Student: The target is a DUF2007 domain-containing protein from Burkholderia.

Target sequence: MKVDIVYPDRMVWVIAEESKVTVVMALDDFADAGYSVKARTLGIALDSSLGYVEIPCSRQQAENILTHIGWDLSRLHVHYH

Starting binder: SLELLGPPIFVYADDDIVIKAFRVGDRIVIVIFTRNGSPVIIALDLPDEEVRDYVEDIVERQREFRRRR

Structure prediction before any mutation:
């Protein structure tokens, strides 16, 4: 799993090497973050209510992504259901 | 910018979201437009015949997210 921020537009690139999936999102649109333990996915809400992205990963990978982009882990909602 | 990708092979649109899927070599590139945010780009190894189902799954997850507030 690789994560990078590309300037000047502050575009977040997430590269899931195992699944060969790349996701590109604007960092300035990040509104909320959740991790589903059951689904093993990081969910990122983009702009208030209209955007939502799911990234398959472990919880440790989700925390690493969020830490890299400067997201406070106390704002990560963990769901066990 | 999107003109460089050629015509999309699949388009989904409703009042809230527009999703365009493009074949780029070995990969499908999906661009998701919502009303207020920057586009989201997803690139993956996906057969053309699976694109509709993949896009429809994205739409359903967006609707589920909106319902939960």

Tutor: All structures and outcomes here are computed rather than measured, with each effect coming from a comparison of predicted interfaces.

Student: What happens with p.Gln62Asn and p.Phe65Leu?

Tutor: This design scores below the starting binder, which remains the parent sequence. In the binder's helix, Gln62 lies against target Gly51 and Tyr52 and hydrogen-bonds to the Tyr52 backbone; the shorter Asn bonds to target Leu50 instead. Leu65 keeps Phe65's contact with Tyr52 but loses target Ala45. Reduced reach at either position could explain the drop.

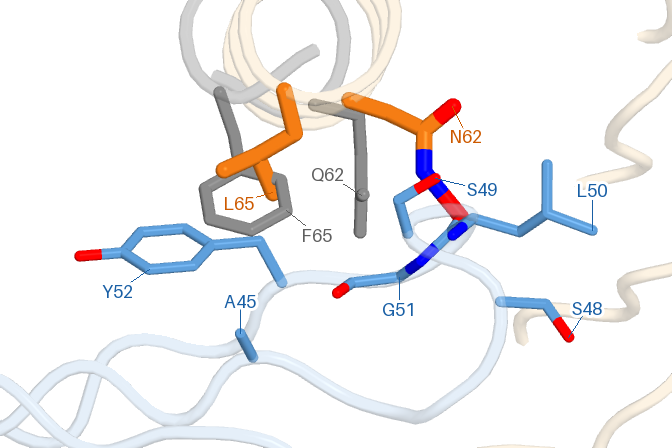
Edits p.Gln62Asn and p.Phe65Leu near target Ala45 and Ser48 to Tyr52, with old side chains gray, new ones orange and target residues blue. Each close-up shows one of several predicted models, with close polar atoms joined by dashes; some don't hold up in repeat predictions, and the text doesn't count them.

Student: And p.Asn36Asp with p.Ile41Gly?

Tutor: The pair is predicted to be very damaging, and no reliable pose emerges. Binder loop residue Asn36 only grazes target Asp47, but Ile41, in the fourth strand, pairs backbones with target Val24 and packs against it. Glycine may loosen that strand, and Asp36 may repel Asp47.

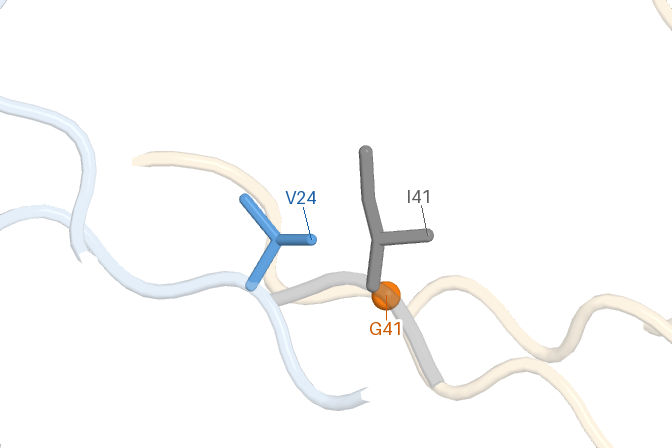
Edit p.Ile41Gly beside target Val24, with the variant laid onto the earlier pose.

Student: What does p.Asp45Pro do?

Tutor: It is predicted to bind better and becomes the parent sequence. Both residues rest against target Lys20, from the loop after the fourth strand. Binder Asp26 now forms a salt bridge with Lys20, and Arg27 adds packing there and a hydrogen bond to target Thr22, while Val40 loses target Val53 and Gln62 loses Tyr52. Proline may stiffen the loop and so settle its neighbours.

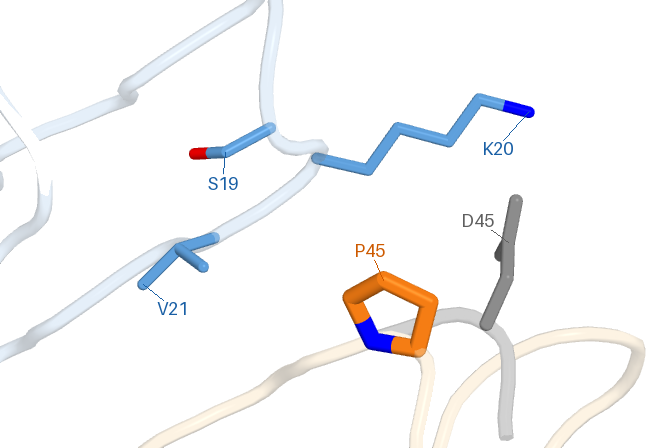
Edit p.Asp45Pro beside target Ser19, Lys20 and Val21.

Student: How about p.Val40Leu with p.Ala43Ile?

Tutor: That is predicted to be harmful. In the fourth strand, Leu40 trades valine's contacts with target Met25 and Leu50 for Leu46. Ile43 keeps the backbone pairing with target Thr22 and adds packing, but binder Asp26 and Arg27 lose their polar links to Lys20 and Thr22. The extra bulk may shift the strand.

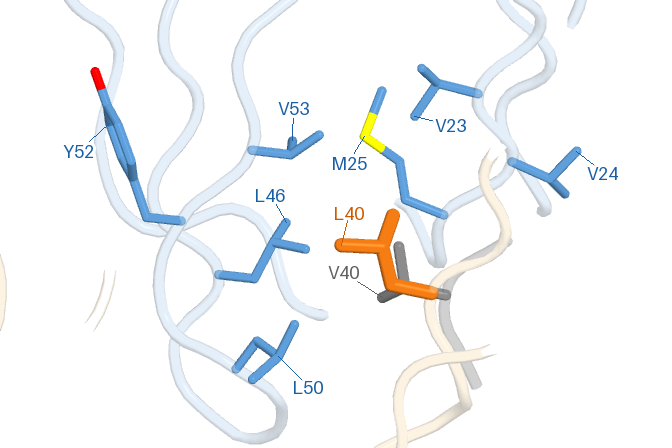
Edit p.Val40Leu among target Met25, Leu46, Leu50 and Val53.

Student: What about p.Arg27Gln and p.Thr34Glu, both in the third strand?

Tutor: The design scores far below the parent sequence. Gln27 retains arginine's hydrogen bond to the target Lys20 backbone, but loses the packing and the bond to Thr22. Where Thr34 only brushes the target's loop, Glu34 touches Ser48 and bonds to the backbone of Ser49 and Leu50. Either losing arginine's reach or confining a charge could outweigh those new bonds.

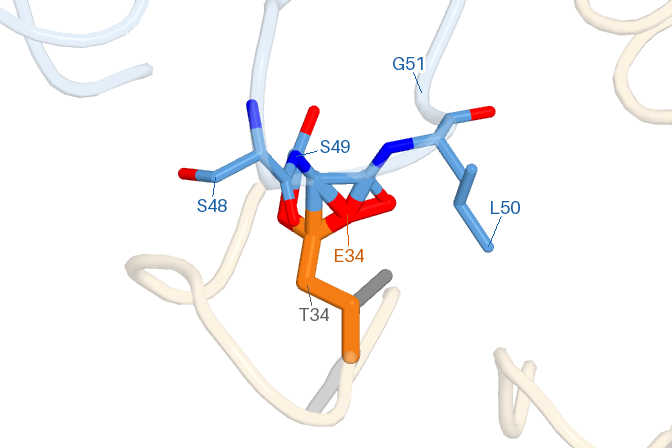
Edit p.Thr34Glu beside target Ser48 to Gly51.

Student: And p.Asp26Leu with p.Arg69Lys?

Tutor: Predicted binding is much worse. Leucine in this binder loop cannot make Asp26's salt bridge to target Lys20. At the binder's end, Arg69 bonds to the target Asp47 backbone, whereas Lys69 finds no lasting partner. Binder Arg27 and Arg61 also lose packing, so the disturbance seems to spread.

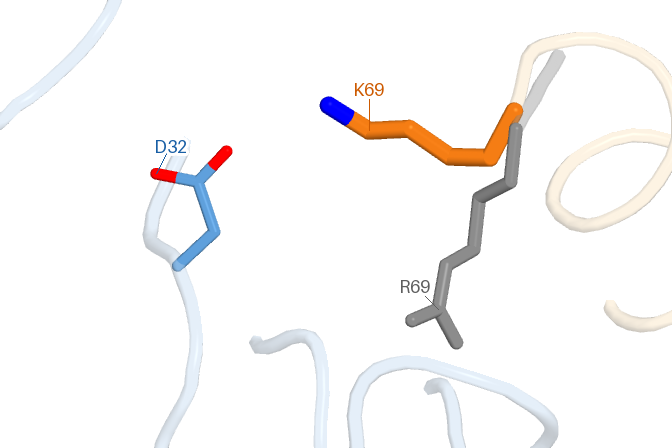
Edit p.Arg69Lys with target Asp32, the old binder laid onto the new pose.

Student: What does p.Ala43Ile do alone?

Tutor: It is predicted to be tolerated, with no clear gain, so the parent sequence stays. Backbone pairing with target Thr22 survives, as suits a bond that needs no side chain. Binder Asp26 and Arg27 lose contacts around Lys20, perhaps offset by new ones to target Val21, Tyr52 and Val53. This points to Leu40, or the combination, in the earlier drop.

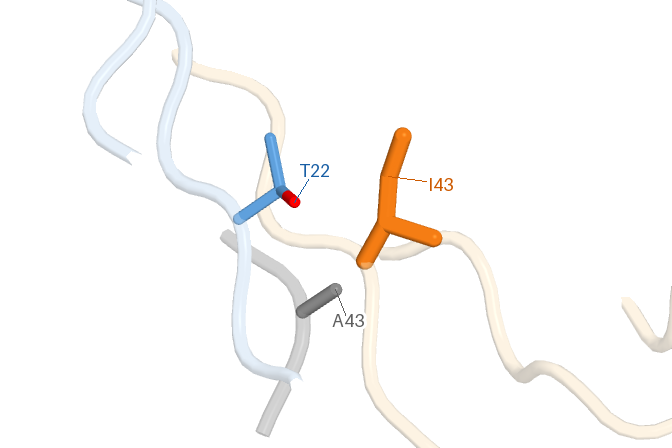
Edit p.Ala43Ile beside target Thr22.

Student: How do p.Val40Ser and p.Leu44Met fare?

Tutor: They are predicted to be very harmful, leaving the binder's placement uncertain. Val40 sits against target Met25 and Leu50, an oily patch that small, polar serine should suit poorly. Leu44, in the same strand, hardly meets target Lys20 and Val21, though methionine could also contribute.

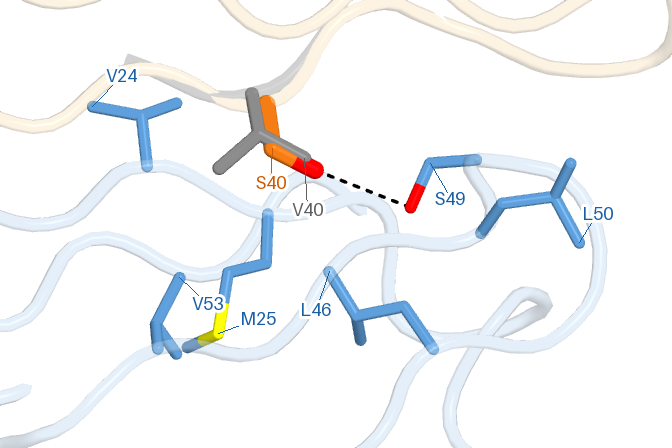
Edit p.Val40Ser near target Met25, Leu46, Leu50 and Val53.

Student: And p.Ile41Leu with p.Gln62Ile?

Tutor: This design scores below the parent sequence. Leu41 preserves both pairing and packing with target Val24. Gln62, which in this parent bonds to the target Ser49 backbone, gives way to an isoleucine that simply rests on Leu50 and Gly51. The missing hydrogen bond is a plausible cause, though it is not isolated.

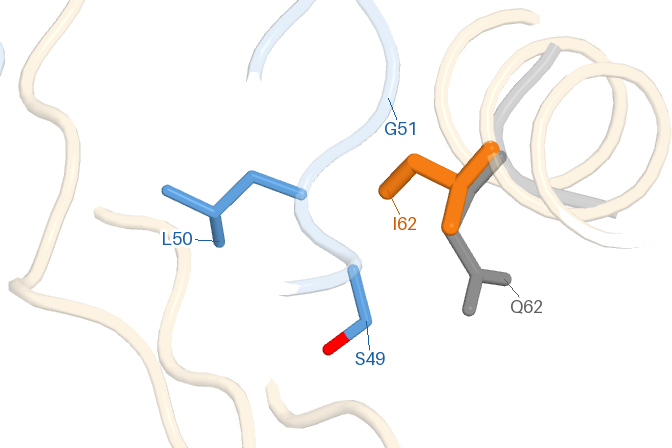
Edit p.Gln62Ile beside target Ser49, Leu50 and Gly51.

Student: What about p.Arg61Phe?

Tutor: It is predicted to be severely damaging. From the helix, Arg61 lies along target Tyr52 and forms a salt bridge with Glu54. Phenylalanine touches Gly51 and Tyr52 but offers the acid no partner, which suggests that the charge matters beyond packing.

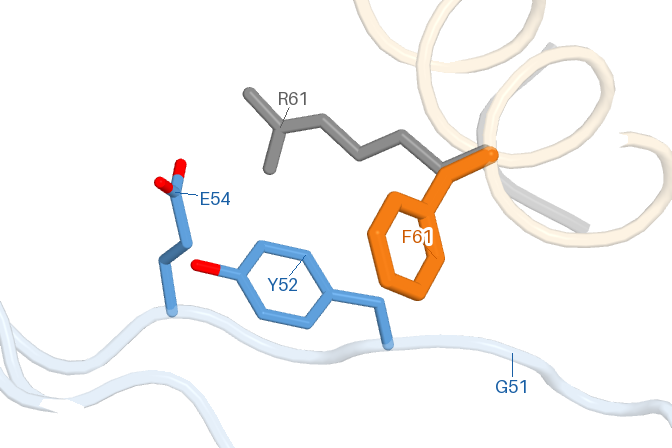
Edit p.Arg61Phe near target Gly51, Tyr52 and Glu54.

Student: And p.Asp26Asn together with p.Leu44Phe?

Tutor: That scores far below the parent sequence, without a dependable pose. Asn26 lacks the charge that pairs with target Lys20. Phe44 puts a large ring where leucine only skims target Lys20 and Val21, and may crowd the strand. Either could be responsible.

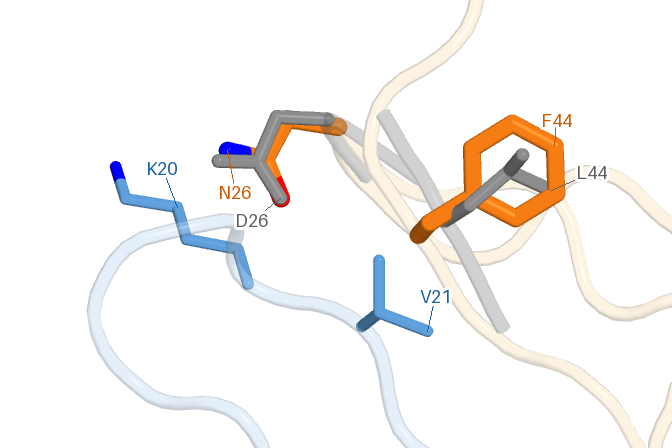
Edits p.Leu44Phe and p.Asp26Asn near target Lys20 and Val21.

Student: What happens with p.Arg69Lys by itself?

Tutor: It is predicted to be harmless, scoring about level, and is not kept. Lysine replaces arginine's bond to the target Asp47 backbone with a salt bridge to the same residue. Either base seems adequate, which implicates p.Asp26Leu, alone or in combination, in that earlier large loss.

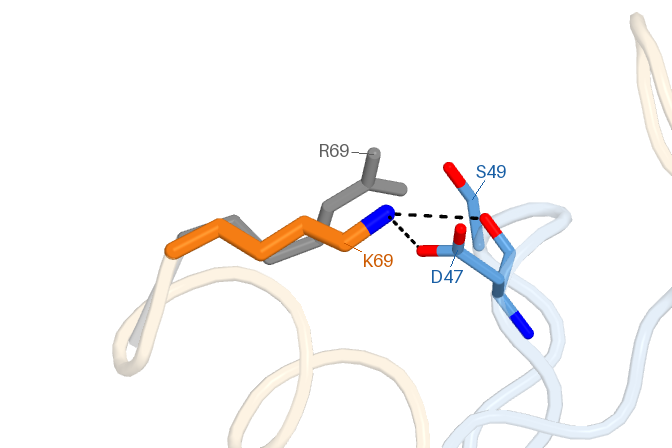
Edit p.Arg69Lys near target Asp47 and Ser49.

Student: How about p.Arg27Ile and p.Ser38Trp?

Tutor: The design is predicted to bind much worse. Ile27 loses arginine's hold on target Lys20 and Thr22, and binder Asp26 loses its salt bridge. In the loop before the fourth strand, Trp38 lies against target Asp9, Met11 and Ala26, but Ser38's backbone hydrogen bond to target Asp29 is gone. The added surface apparently cannot make up for these losses.

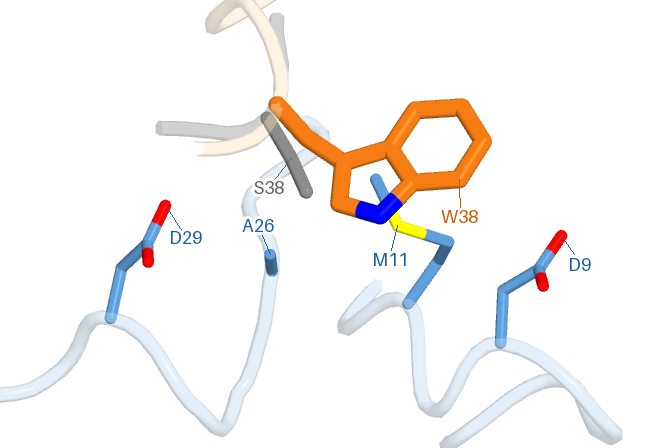
Edit p.Ser38Trp near target Asp9, Met11, Ala26 and Asp29.

Student: And p.Ile41Val?

Tutor: It scores far below the parent sequence. Valine still pairs with and packs against target Val24, so the local contacts do not explain the size of the drop. Binder Arg27 loses its contacts with target Lys20, and binder Ile32 with target Leu50, hinting that one less carbon alters how the sheet sits.

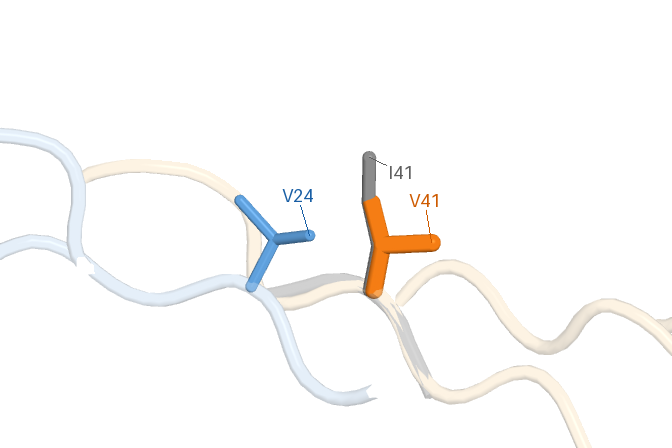
Edit p.Ile41Val beside target Val24.

Student: What about p.Asp16Phe with p.Ile41Leu?

Tutor: The pair is predicted to be advantageous and becomes the parent sequence. Binder loop position 16 has no persistent target contact as either residue, and Leu41 keeps isoleucine's pairing and packing with target Val24. The contacts do not explain the gain, and neither edit can take the credit alone.

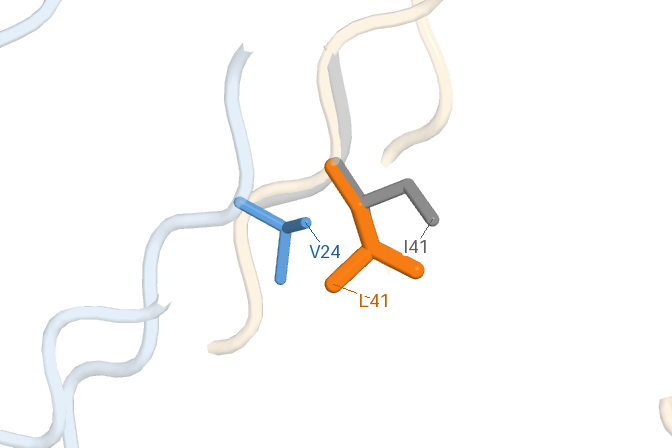
Edit p.Ile41Leu beside target Val24.

Student: What does p.Gln62Leu do?

Tutor: It is predicted to be very harmful, and the pose becomes unreliable. Gln62 packs against target Leu50 and bonds to the Ser49 backbone. Leucine is similar in size but has no amide, so this loop probably needs a polar partner.

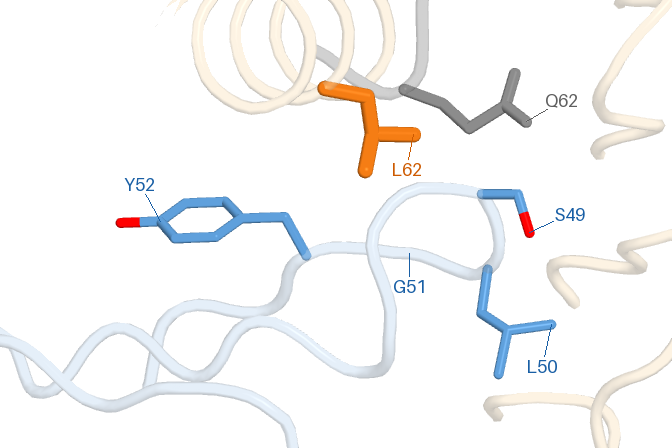
Edit p.Gln62Leu near target Ser49 to Tyr52.

Student: And p.Val40Leu with p.Phe65Tyr?

Tutor: Predicted binding is worse. Val40 touches the target only lightly in this parent, while Leu40 reaches target Met25, Leu46, Leu50 and Val53. However, Tyr65 keeps only Asp47 of phenylalanine's target partners, losing Gly51, and binder Ser38 loses its bond to target Asp29. Filling the patch may displace the adjacent loop, or the new hydroxyl may fit poorly.

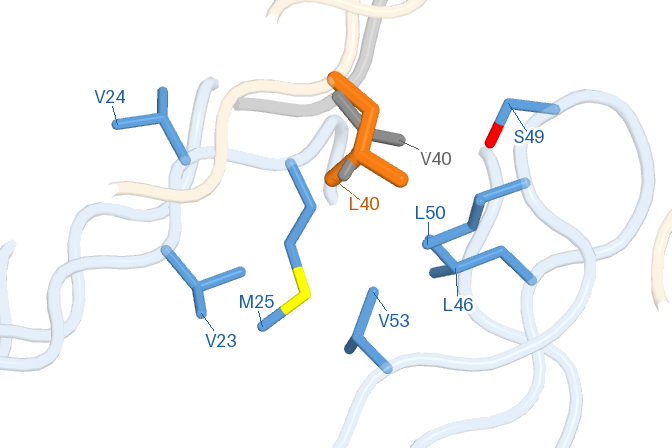
Edit p.Val40Leu among target Met25, Leu46, Leu50 and Val53.

Student: How do p.Pro39Leu and p.Gln62Arg fare?

Tutor: They score far below the parent sequence, with no trustworthy pose. Pro39 just brushes target Met11, Val24 and Met25, but its rigidity may shape the entry to the fourth strand. Arginine can donate hydrogen bonds, yet may be too long to replace Gln62 at target Ser49. Their effects cannot be separated.

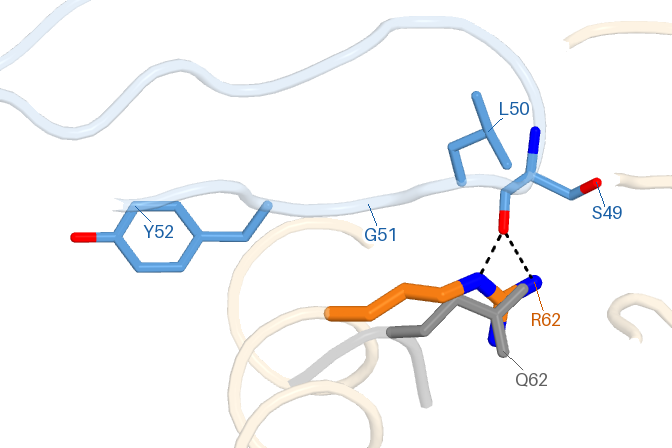
Edit p.Gln62Arg near target Ser49 to Tyr52.

Student: And p.Val40Leu with p.Ile58Arg?

Tutor: This is predicted to be tolerated, about level with the parent sequence, which stays. Leu40 again fills out the oily patch. In the helix, Ile58 has no stable target contact, whereas Arg58 bonds to the backbone of target Leu50 and Tyr52. Binder Gln62 loses its bond to Ser49 and Phe65 its contact with Asp47, so gains and losses may cancel.

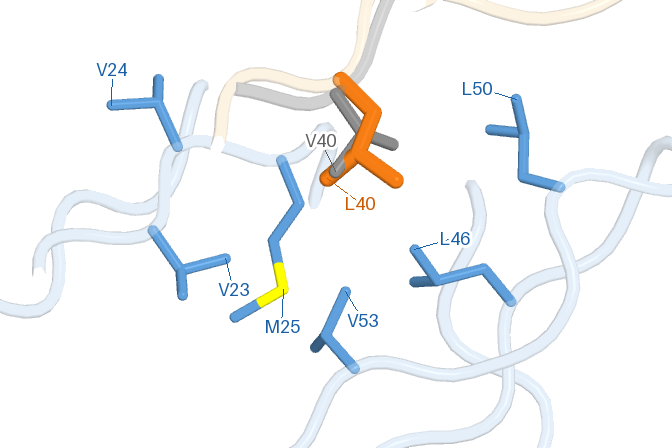
Edit p.Val40Leu with target Val23 to Met25, Leu46, Leu50 and Val53.

Student: Which design is best overall?

Tutor: The one carrying p.Asp16Phe, p.Ile41Leu and p.Asp45Pro. It scores above the starting binder, and its interface is predicted with confidence.

Final binder: SLELLGPPIFVYADDFIVIKAFRVGDRIVIVIFTRNGSPVLIALPLPDEEVRDYVEDIVERQREFRRRR

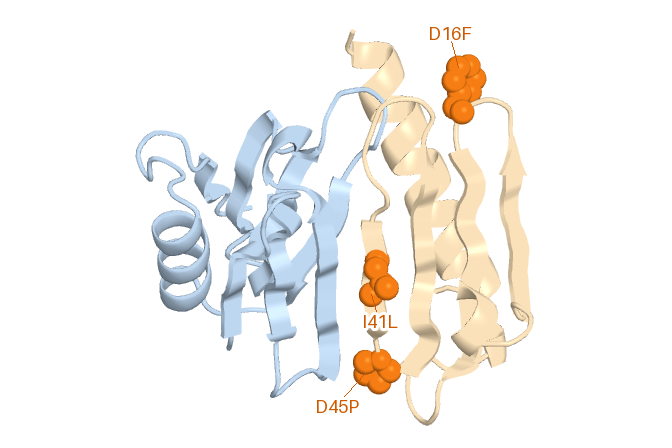
The whole final complex, with the target pale blue, the binder pale orange and side chains that differ from the start as orange spheres.

Student: So what does this target want from a binder?

Tutor: The predictions favor a strand that pairs through binder positions 41 and 43 with target Val24 and Thr22, flanked by Ser38's backbone bond to target Asp29. Position 41 suits leucine or isoleucine, while 43 accepts alanine or isoleucine. Around target Lys20, they favor an acid at binder 26, arginine at 27 and proline at 45. From the helix, they favor arginine at 61 for target Glu54, glutamine at 62 for the Ser49 backbone, and phenylalanine at 65.

They argue against shrinking position 41, removing the charge at 61 or making 62 hydrophobic. Designs that replace Asp26, Arg27 or Leu44 also fare badly, though always with a second edit. Valine suffices at 40, where no design with leucine comes out ahead, so extra contacts are best avoided when they cost the existing polar links.